Two Helices Against L-Rhamnose Mutarotase: One Substitution Trial After Another

The target in this talk was L-rhamnose mutarotase from Pseudomonadota, an enzyme that interconverts the two ring forms of the sugar L-rhamnose. The chain used may be one domain of the full protein. Target sequence: MKRFGFSIEVVNDAALEMYKEMHKQVPQEISGDKGALKKIGLQRMSIYLLPNNTLFMQIEANDDFDPLRDFTYALSLHPVVKEWDDKMHGKDNPLLRRSPNNNTELNWLRLEQVYDWSITEIANVS

The binder was a minibinder of 86 residues, two helices joined by a glycine-rich stretch. Starting design: NLHYIYWFYRVAARVLRVLQRRLRRLQQQLSQQGQQQQQQQQGGGGGSAAALRRQARELRESLQHLRRLYQQWREEYERRRREAQQ

Structure prediction before any mutation:
Amino acid sequence: MKRFGFSIEVVNDAALEMYKEMHKQVPQEISGDKGALKKIGLQRMSIYLLPNNTLFMQIEANDDFDPLRDFTYALSLHPVVKEWDDKMHGKDNPLLRRSPNNNTELNWLRLEQVYDWSITEIANVS
Amino acid sequence: NLHYIYWFYRVAARVLRVLQRRLRRLQQQLSQQGQQQQQQQQGGGGGSAAALRRQARELRESLQHLRRLYQQWREEYERRRREAQQ
């Protein structure tokens, strides 16, 4: 299992309230049992709000997961996935804004993992 | 998926109403604090009023953006609804 961390900025306070409200009822074609997130190999996705309208996303995924390849592939799985992505990152008043330090094709800035601990790995590591 | 396009702009409408109410509460707090400042002539209250004015200004700007977004999403829904009827 792979773990990844990402960050992105929300464009303003109203966009943040929109983001929160939209996540109260994520379309089943994205988050459901047959949705895109499961189909691309995600096991968990958690999104946290940091200061200054910054979001932190942590994912856990299958060992063969590649963020650029697989998040791109997700856009083809159902039209609502593409519509959701356009609302978040598209050209017409997106809710989210790329970090200025992000030089990749991903919208979210990929972060460096500096520590990883789990209760199931204590016996193997120590 | 016309029902999700409908849902998107209805979410924007709901958030607009919530934020408009929040702005009205901030403006009421500013009016109340202004009256207290005249009576008490306290510098500390001036700093708090400045923070509230900043918050209200930022919220007004955010609301302008959200209103434009709401109109854009509503127009997208109306366009797709008309196309589906053909």

The structures were computed, and the effect of each substitution was likewise inferred from a structure prediction model's own judgement of the interface; nothing was measured. Whether any of these designs really binds is unknown.

In the starting model, both binder helices lay against a target surface made from two helices and some neighboring loops. On binder helix 1, Val11, Ala12, Val15 and Leu19 ran along the target helix that carries Ala14, Glu17, Met18 and Glu21. Near the start of that binder helix, Tyr4, Trp7 and Phe8 reached target residues including Met22, Gln25, Pro27, Val80 and Trp84. Two binder arginines faced target acids: Arg14 formed a salt bridge with Glu21, and Arg22 one with Glu17. On binder helix 2, Leu66 sat against Ala14 and Met18, His65 and Leu69 touched Asn93, Gln72 bonded with the 92 to 93 loop, and Trp73 lay over Met18 and Lys87. One awkward spot was binder Glu58, close to target Asp13, acid near acid.

Each trial below was compared with the running best, which at first was the starting design.

1. Trial 1 was a substitution on binder helix 2, glutamine 72 to methionine. The sequence containing it was predicted to bind the target more loosely, so the running best stayed as it was. Gln72 had hydrogen-bonded to the backbone of target Asp92 and to Asn93. Met72 kept only contact with Asp92, and binder Trp7 also lost its hydrogen bond to target Gln25. A likely reason is that methionine's side chain could not replace the hydrogen bonds in this polar loop.

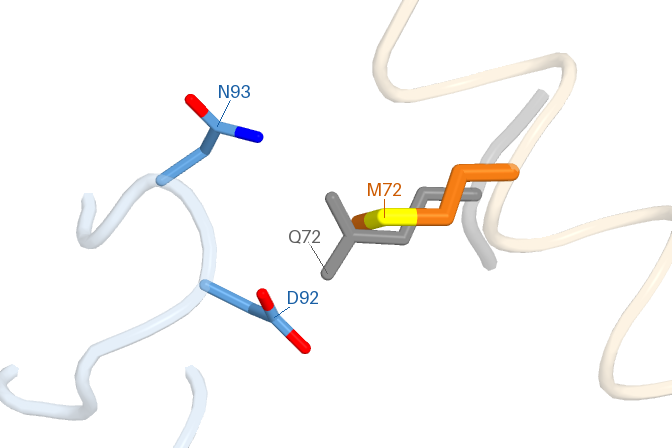
Close-up of glutamine 72 to methionine near target Asp92 and Asn93, with the old side chain gray, the new one orange and the target's residues blue. Only one of the repeated predictions is pictured each time, with dashes for its possible hydrogen bonds; the text counts only contacts that most of the models share.

2. Trial 2 carried two substitutions, arginine 22 to tyrosine on helix 1 and leucine 66 to lysine on helix 2. On this prediction, the pair would make binding far weaker, and the running best was kept. Arg22 had formed a salt bridge with target Glu17, while Leu66 had rested against Ala14 and Met18. The model could not place either new side chain with confidence. The pair gave up a charge match and put a charge where a greasy side chain had been, which plausibly hurt, but the two effects were never separated.

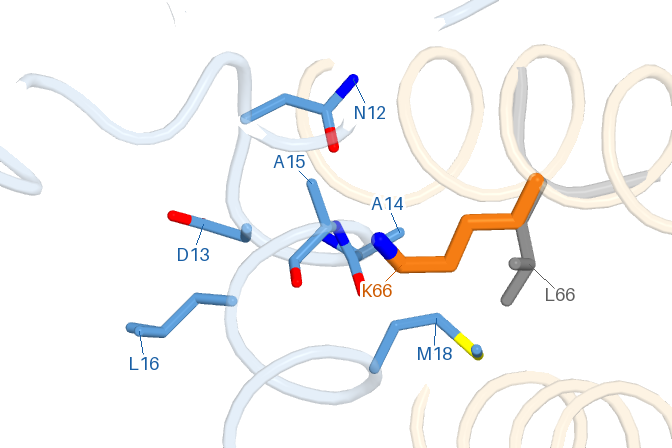
Close-up of leucine 66 to lysine, laid onto the earlier design's pose, with target residues including Ala14 and Met18.

3. Trial 3 changed the far part of the helix 1 contact strip, leucine 19 to methionine. Predicted affinity for the target after this substitution: about unchanged, and the running best stood. Leu19 had touched target Ala14 and Glu17; Met19 touched both and Asp13 as well. Elsewhere, binder Ser62 lost its contact with Ala14, and Glu58 no longer crowded Asp13. Leucine and methionine are both nonpolar and similar in size, which probably explains the small effect.

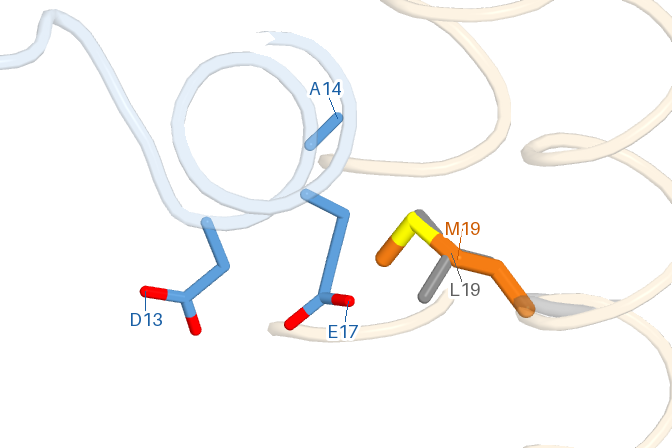
Close-up of leucine 19 to methionine with target Asp13, Ala14 and Glu17.

4. Trial 4 placed two acids on helix 1, alanine 12 to glutamate and leucine 19 to glutamate. In this binder, the pair was predicted to reduce binding strongly, so neither was carried forward. Ala12 had sat against target Met18, and Leu19 against Ala14 and Glu17. Neither glutamate received a trustworthy position in the model. Negative charge arriving beside a target surface already rich in acids is a likely cause, though the pair does not show which position mattered more.

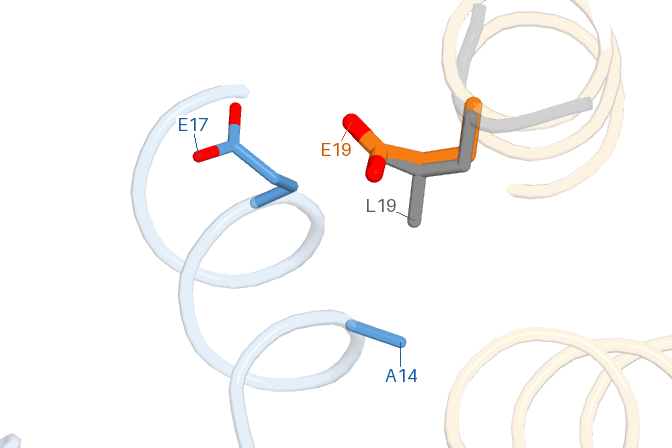
Close-up of leucine 19 to glutamate with target Ala14 and Glu17.

5. Trial 5 joined two neighbors on helix 1, arginine 14 to alanine and valine 15 to leucine. The sequence containing both was predicted to bind the target more loosely, and the running best did not change. Arg14 had held a salt bridge with target Glu21; Ala14 of the binder had no lasting contact. Leu15 still met Glu17 and Met18 but no longer Glu21. Binder Arg68 and Leu69 gained contacts with Asn93 and Leu95, while Tyr4 and Ile5 lost theirs with Glu29 and Glu83. The lost charge pair may have contributed, but the trial cannot divide the blame.

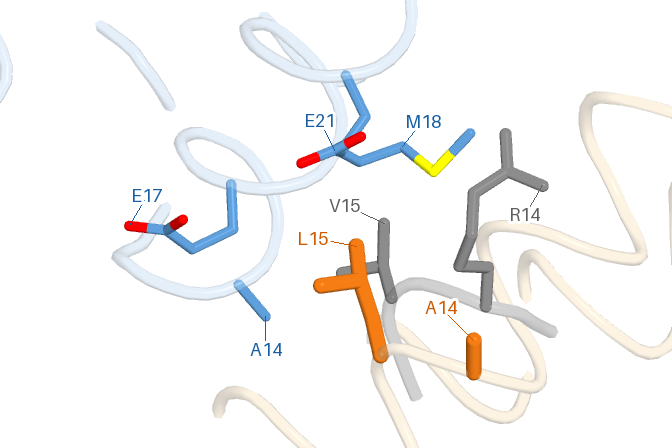
Close-up of arginine 14 to alanine and valine 15 to leucine, with target Ala14, Glu17, Met18 and Glu21.

6. Trial 6 was a substitution on helix 2, tryptophan 73 to asparagine. On this prediction, it would make binding stronger, and this sequence became the running best. Trp73 had covered target Met18 and Lys87; Asn73 gave up that broad contact for a hydrogen bond to Lys87. On helix 1, Tyr4 exchanged Glu29 for Glu83 and Trp84, and Phe8 exchanged Trp84 for Met18. A small polar side chain may suit the charged lysine better than a large aromatic one.

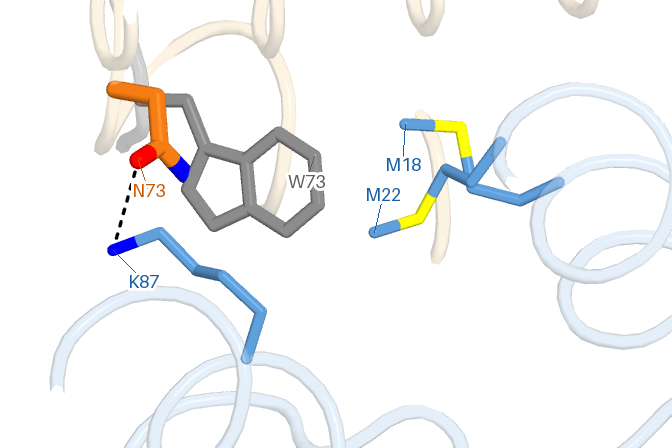
Close-up of tryptophan 73 to asparagine with target Met18, Met22 and Lys87.

7. Trial 7 came near the start of helix 1, tryptophan 7 to methionine. Predicted affinity for the target after this substitution: greatly reduced, and the running best was kept. Trp7 had lain against target Met22, Gln25 and Trp84, with a hydrogen bond to Gln25. Met7 did no more than graze Gln25. The smaller side chain, with no ring, probably could not fill the space or replace the hydrogen bond.

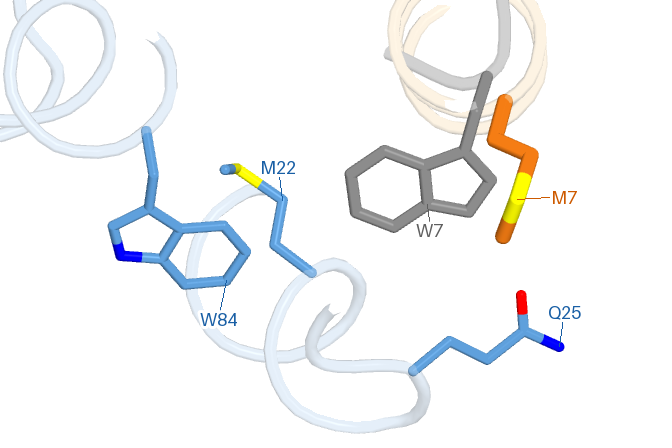
Close-up of tryptophan 7 to methionine with target Met22, Gln25 and Trp84.

8. Trial 8 moved to helix 2, histidine 65 to phenylalanine. In this binder, the substitution was predicted to boost binding, and it joined tryptophan 73 to asparagine in the new running best. His65 had touched only target Asn93. Phe65 reached Val11, Asn12, Ala15, Asn93 and Leu95. Several of these are nonpolar, so a nonpolar aromatic ring was plausibly a better match than histidine.

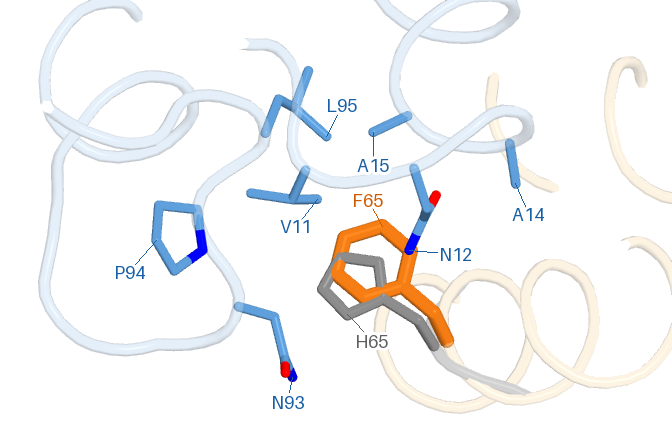
Close-up of histidine 65 to phenylalanine with target residues including Val11, Asn12, Ala15, Asn93 and Leu95.

9. Trial 9 made a small change in the middle of helix 1, alanine 12 to serine. The sequence containing it was predicted to bind the target more loosely, so alanine stayed. Both side chains touched target Met18, and binder Leu69 even gained a contact with the same methionine. The contact list therefore does not explain the drop; a polar hydroxyl set against a nonpolar methionine is one possible reason.

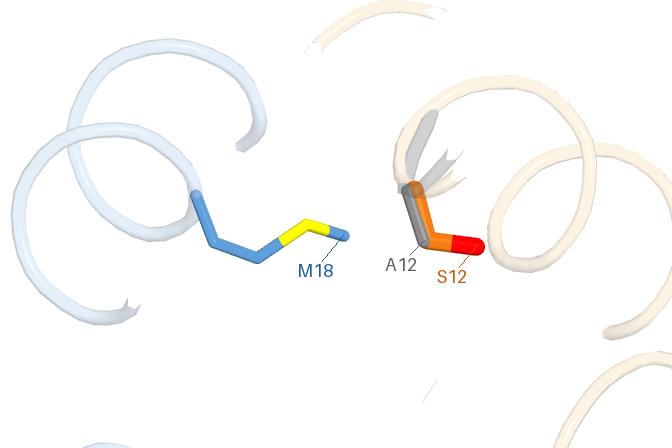
Close-up of alanine 12 to serine beside target Met18.

10. Trial 10 added a hydroxyl to a ring on helix 1, phenylalanine 8 to tyrosine. On this prediction, binding would be about the same, and the running best stood. Phe8 had touched target Met18, Met22 and Lys87, and Tyr8 touched the same three. The aromatic ring was retained, which probably accounts for the small effect.

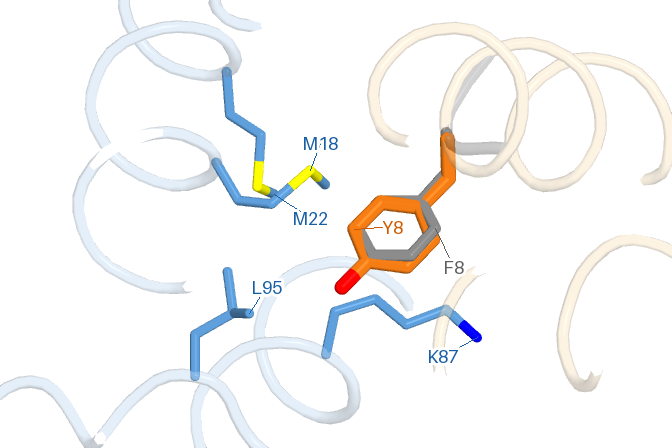
Close-up of phenylalanine 8 to tyrosine with target Met18, Met22, Lys87 and Leu95.

11. Trial 11 put a positive charge on helix 1, valine 15 to lysine. Predicted affinity for the target after this substitution: greatly reduced, so valine was kept. Lys15 formed salt bridges with target Glu17 and Glu21, but it lost Val15's contact with Met18. Elsewhere, Tyr4 let go of Val80 and Glu83, and Trp7 lost its hydrogen bond to Gln25, while Phe65 gained contacts with Ala14 and Asn93. The likely lesson is that the new charge pairs did not repay the loss of nonpolar contact here.

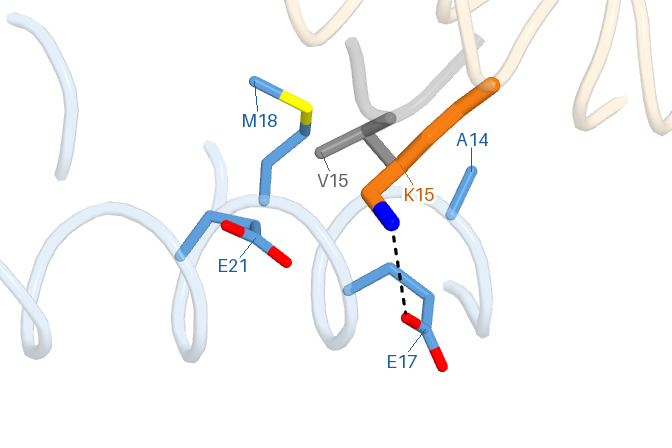
Close-up of valine 15 to lysine with target Ala14, Glu17, Met18 and Glu21.

12. Trial 12 combined tryptophan 7 to methionine on helix 1 with glutamate 58 to arginine on helix 2. In this binder, the pair was predicted to reduce binding, and the running best stayed put. Trp7 had touched target Met22 and Gln25 and hydrogen-bonded to the latter; Met7 held no lasting contact. Arg58, by contrast, formed a salt bridge with Asp13, where Glu58 had made no steady contact. The missing tryptophan probably drove the loss, as methionine 7 had also fared badly alone. What arginine 58 would do by itself remained open.

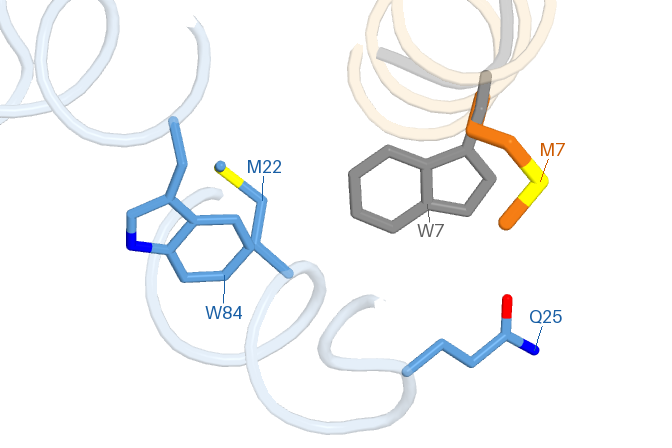
Close-up of tryptophan 7 to methionine with target Met22, Gln25 and Trp84.

13. Trial 13 returned to helix 1, phenylalanine 8 to methionine. The sequence containing it was predicted to bind the target far more loosely, and phenylalanine remained. Met8 touched the same target residues as Phe8: Met18, Met22 and Lys87. Around it, Phe65's backbone gained a hydrogen bond to Asn93 and Leu69 met Met18, but Gln72 lost its hydrogen bond to Asn93. The contacts alone do not account for so large a drop; the loss of the aromatic ring may.

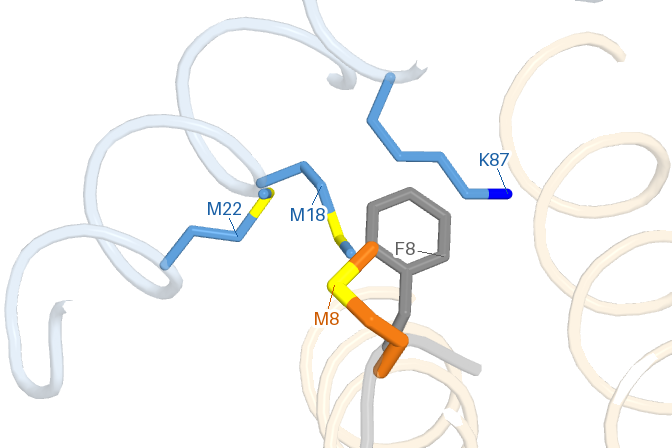
Close-up of phenylalanine 8 to methionine with target Met18, Met22 and Lys87.

14. Trial 14 was on helix 2, arginine 68 to valine. On this prediction, it would leave binding about the same, and the running best was unchanged. Arg68 had only brushed target Asn93, and Val68 did likewise. With so little contact at stake, a small effect is unsurprising.

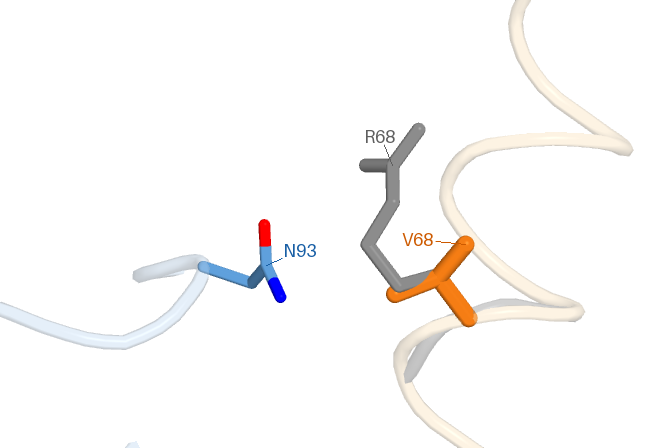
Close-up of arginine 68 to valine with target Asn93.

15. Trial 15 paired glutamine 35 to glycine, late in helix 1, with leucine 69 to valine on helix 2. Predicted affinity for the target after both: improved, and both were carried into the running best. Residue 35 had no steady contact with the target before or after. Leu69 had lightly touched Met18, Asn93 and Leu95, and Val69 kept just a light touch on Asn93. Contacts were thus lost, not gained, and they do not explain the improvement. Nor can it be assigned to either substitution.

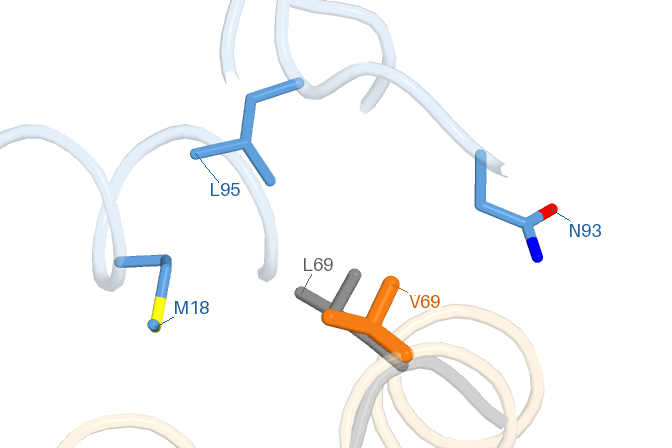
Close-up of leucine 69 to valine with target Met18, Asn93 and Leu95.

16. Trial 16 revisited helix 2, phenylalanine 65 to serine. In this binder, it was predicted to reduce binding strongly, so phenylalanine was retained. Phe65's contacts with Val11, Asn12, Ala15, Asn93 and Leu95 all vanished, and Ser65 made no steady ones. Arg22 regained a salt bridge with Glu17, evidently too little to compensate. Serine is probably too small and polar to replace the ring.

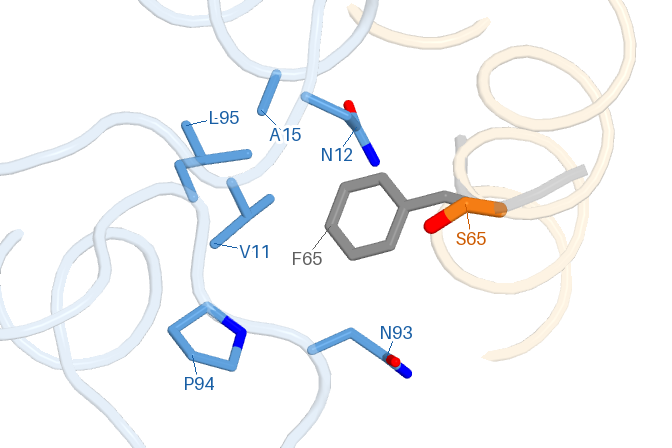
Close-up of phenylalanine 65 to serine with target residues including Val11, Asn12, Ala15, Asn93 and Leu95.

17. Trial 17 repeated alanine 12 to serine, now in the newer running best. The sequence containing it was predicted to bind the target more loosely, as before, and alanine stayed. Ser12 still touched Met18. Tyr4 swapped Glu83 and Trp84 for Glu29, and Phe8 swapped Met18 for Glu83. The same cautious reading holds: a hydroxyl probably suits this nonpolar spot poorly.

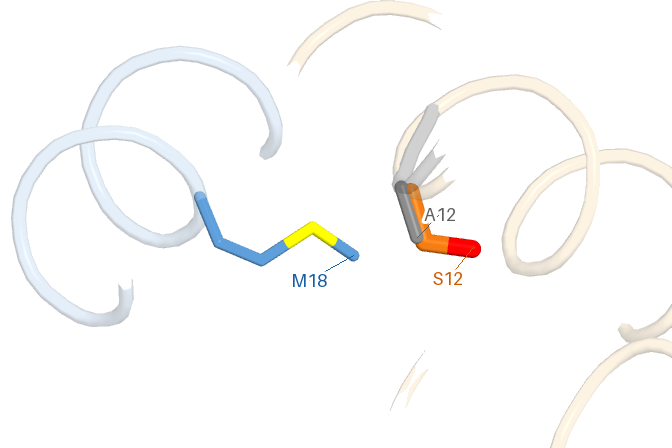
Close-up of alanine 12 to serine beside target Met18, in the later background.

18. Trial 18 repeated glutamine 72 to methionine in the newer background. On this prediction, binding would be about the same, and the running best stood. Here Gln72 had a single hydrogen bond to Asn93, and Met72 exchanged it for contact with Asp92. In the first test more hydrogen bonding was lost, which may be why the cost was greater then.

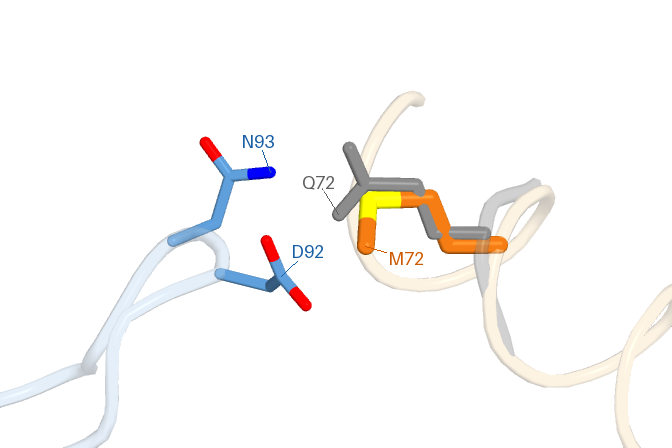
Close-up of glutamine 72 to methionine with target Asp92 and Asn93, in the later background.

19. Trial 19 was phenylalanine 8 to leucine on helix 1. Predicted affinity for the target after this substitution: reduced, and the running best was not replaced. Leu8 kept contact with Met18, Met22 and Lys87, while Trp7 gained Pro27 and Arg68 gained a hydrogen bond to Asn93. Again the contact list does not explain the loss. Leucine, like methionine, lacks the ring that phenylalanine and tyrosine share.

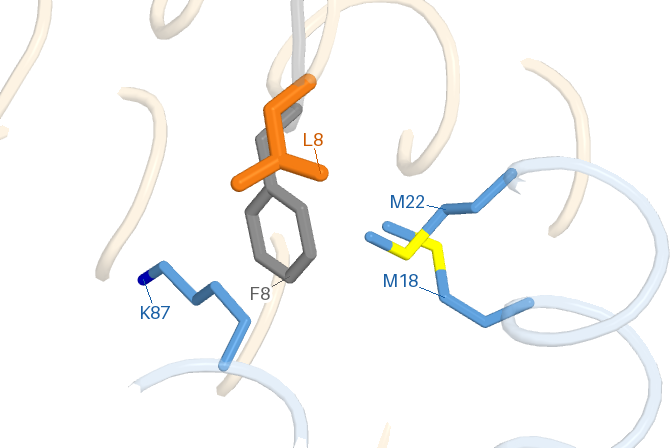
Close-up of phenylalanine 8 to leucine with target Met18, Met22 and Lys87.

The overall best was therefore the sequence from trial 15, with asparagine 73, phenylalanine 65, glycine 35 and valine 69. It was predicted to bind far more strongly than the starting design, and its modelled interface was confident. Final design: NLHYIYWFYRVAARVLRVLQRRLRRLQQQLSQQGGQQQQQQQGGGGGSAAALRRQARELRESLQFLRRVYQQNREEYERRRREAQQ

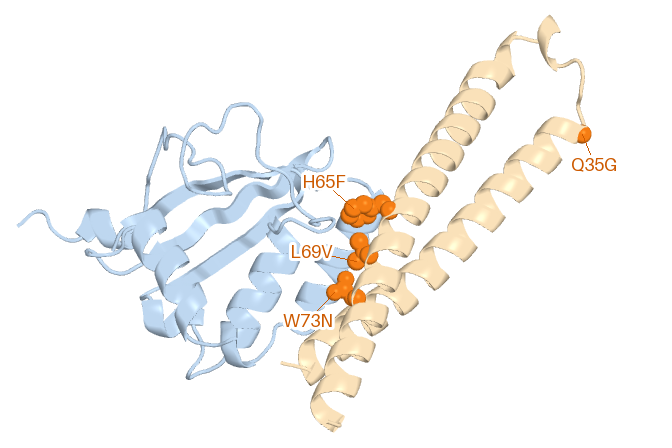
The whole final complex, target pale blue and binder pale orange, with the side chains that differ from the start shown as orange spheres.

What did this target want from a binder, as far as the predictions go? Along helix 1, they favored a nonpolar strip facing Ala14, Glu17 and Met18. Position 12 favored alanine over serine in both tests. Position 15 favored valine over lysine, even though lysine found two acidic partners; leucine there was tested only alongside the loss of Arg14. Position 19 accepted leucine or methionine, while glutamate did badly in a pair with glutamate 12.

Near the start of that helix, aromatic side chains carried the interface. Position 8 favored phenylalanine or tyrosine over leucine and methionine, and position 7 favored tryptophan over methionine. On helix 2, position 65 favored phenylalanine, which met Val11, Ala15 and Leu95, over histidine or serine. Position 73 favored asparagine over tryptophan beside Lys87.

At the edges, arginines 14, 22 and 80 formed salt bridges with target acids in some or all of the models. Keeping them seems sensible, though no trial removed one by itself. Position 72 was best left as glutamine or treated as flexible, since methionine cost something once and little the second time. Position 68 hardly mattered when arginine became valine. Glycine 35 and valine 69 helped as a pair, for reasons the contacts do not show.

The things to avoid, on these predictions, were trading the aromatic residues at 7, 8 and 65 for smaller side chains without a ring, and setting polar or charged groups into the nonpolar strip. One question stayed open: Glu58 still sat near Asp13 in the final model, and arginine there formed a salt bridge, but it was never tested alone.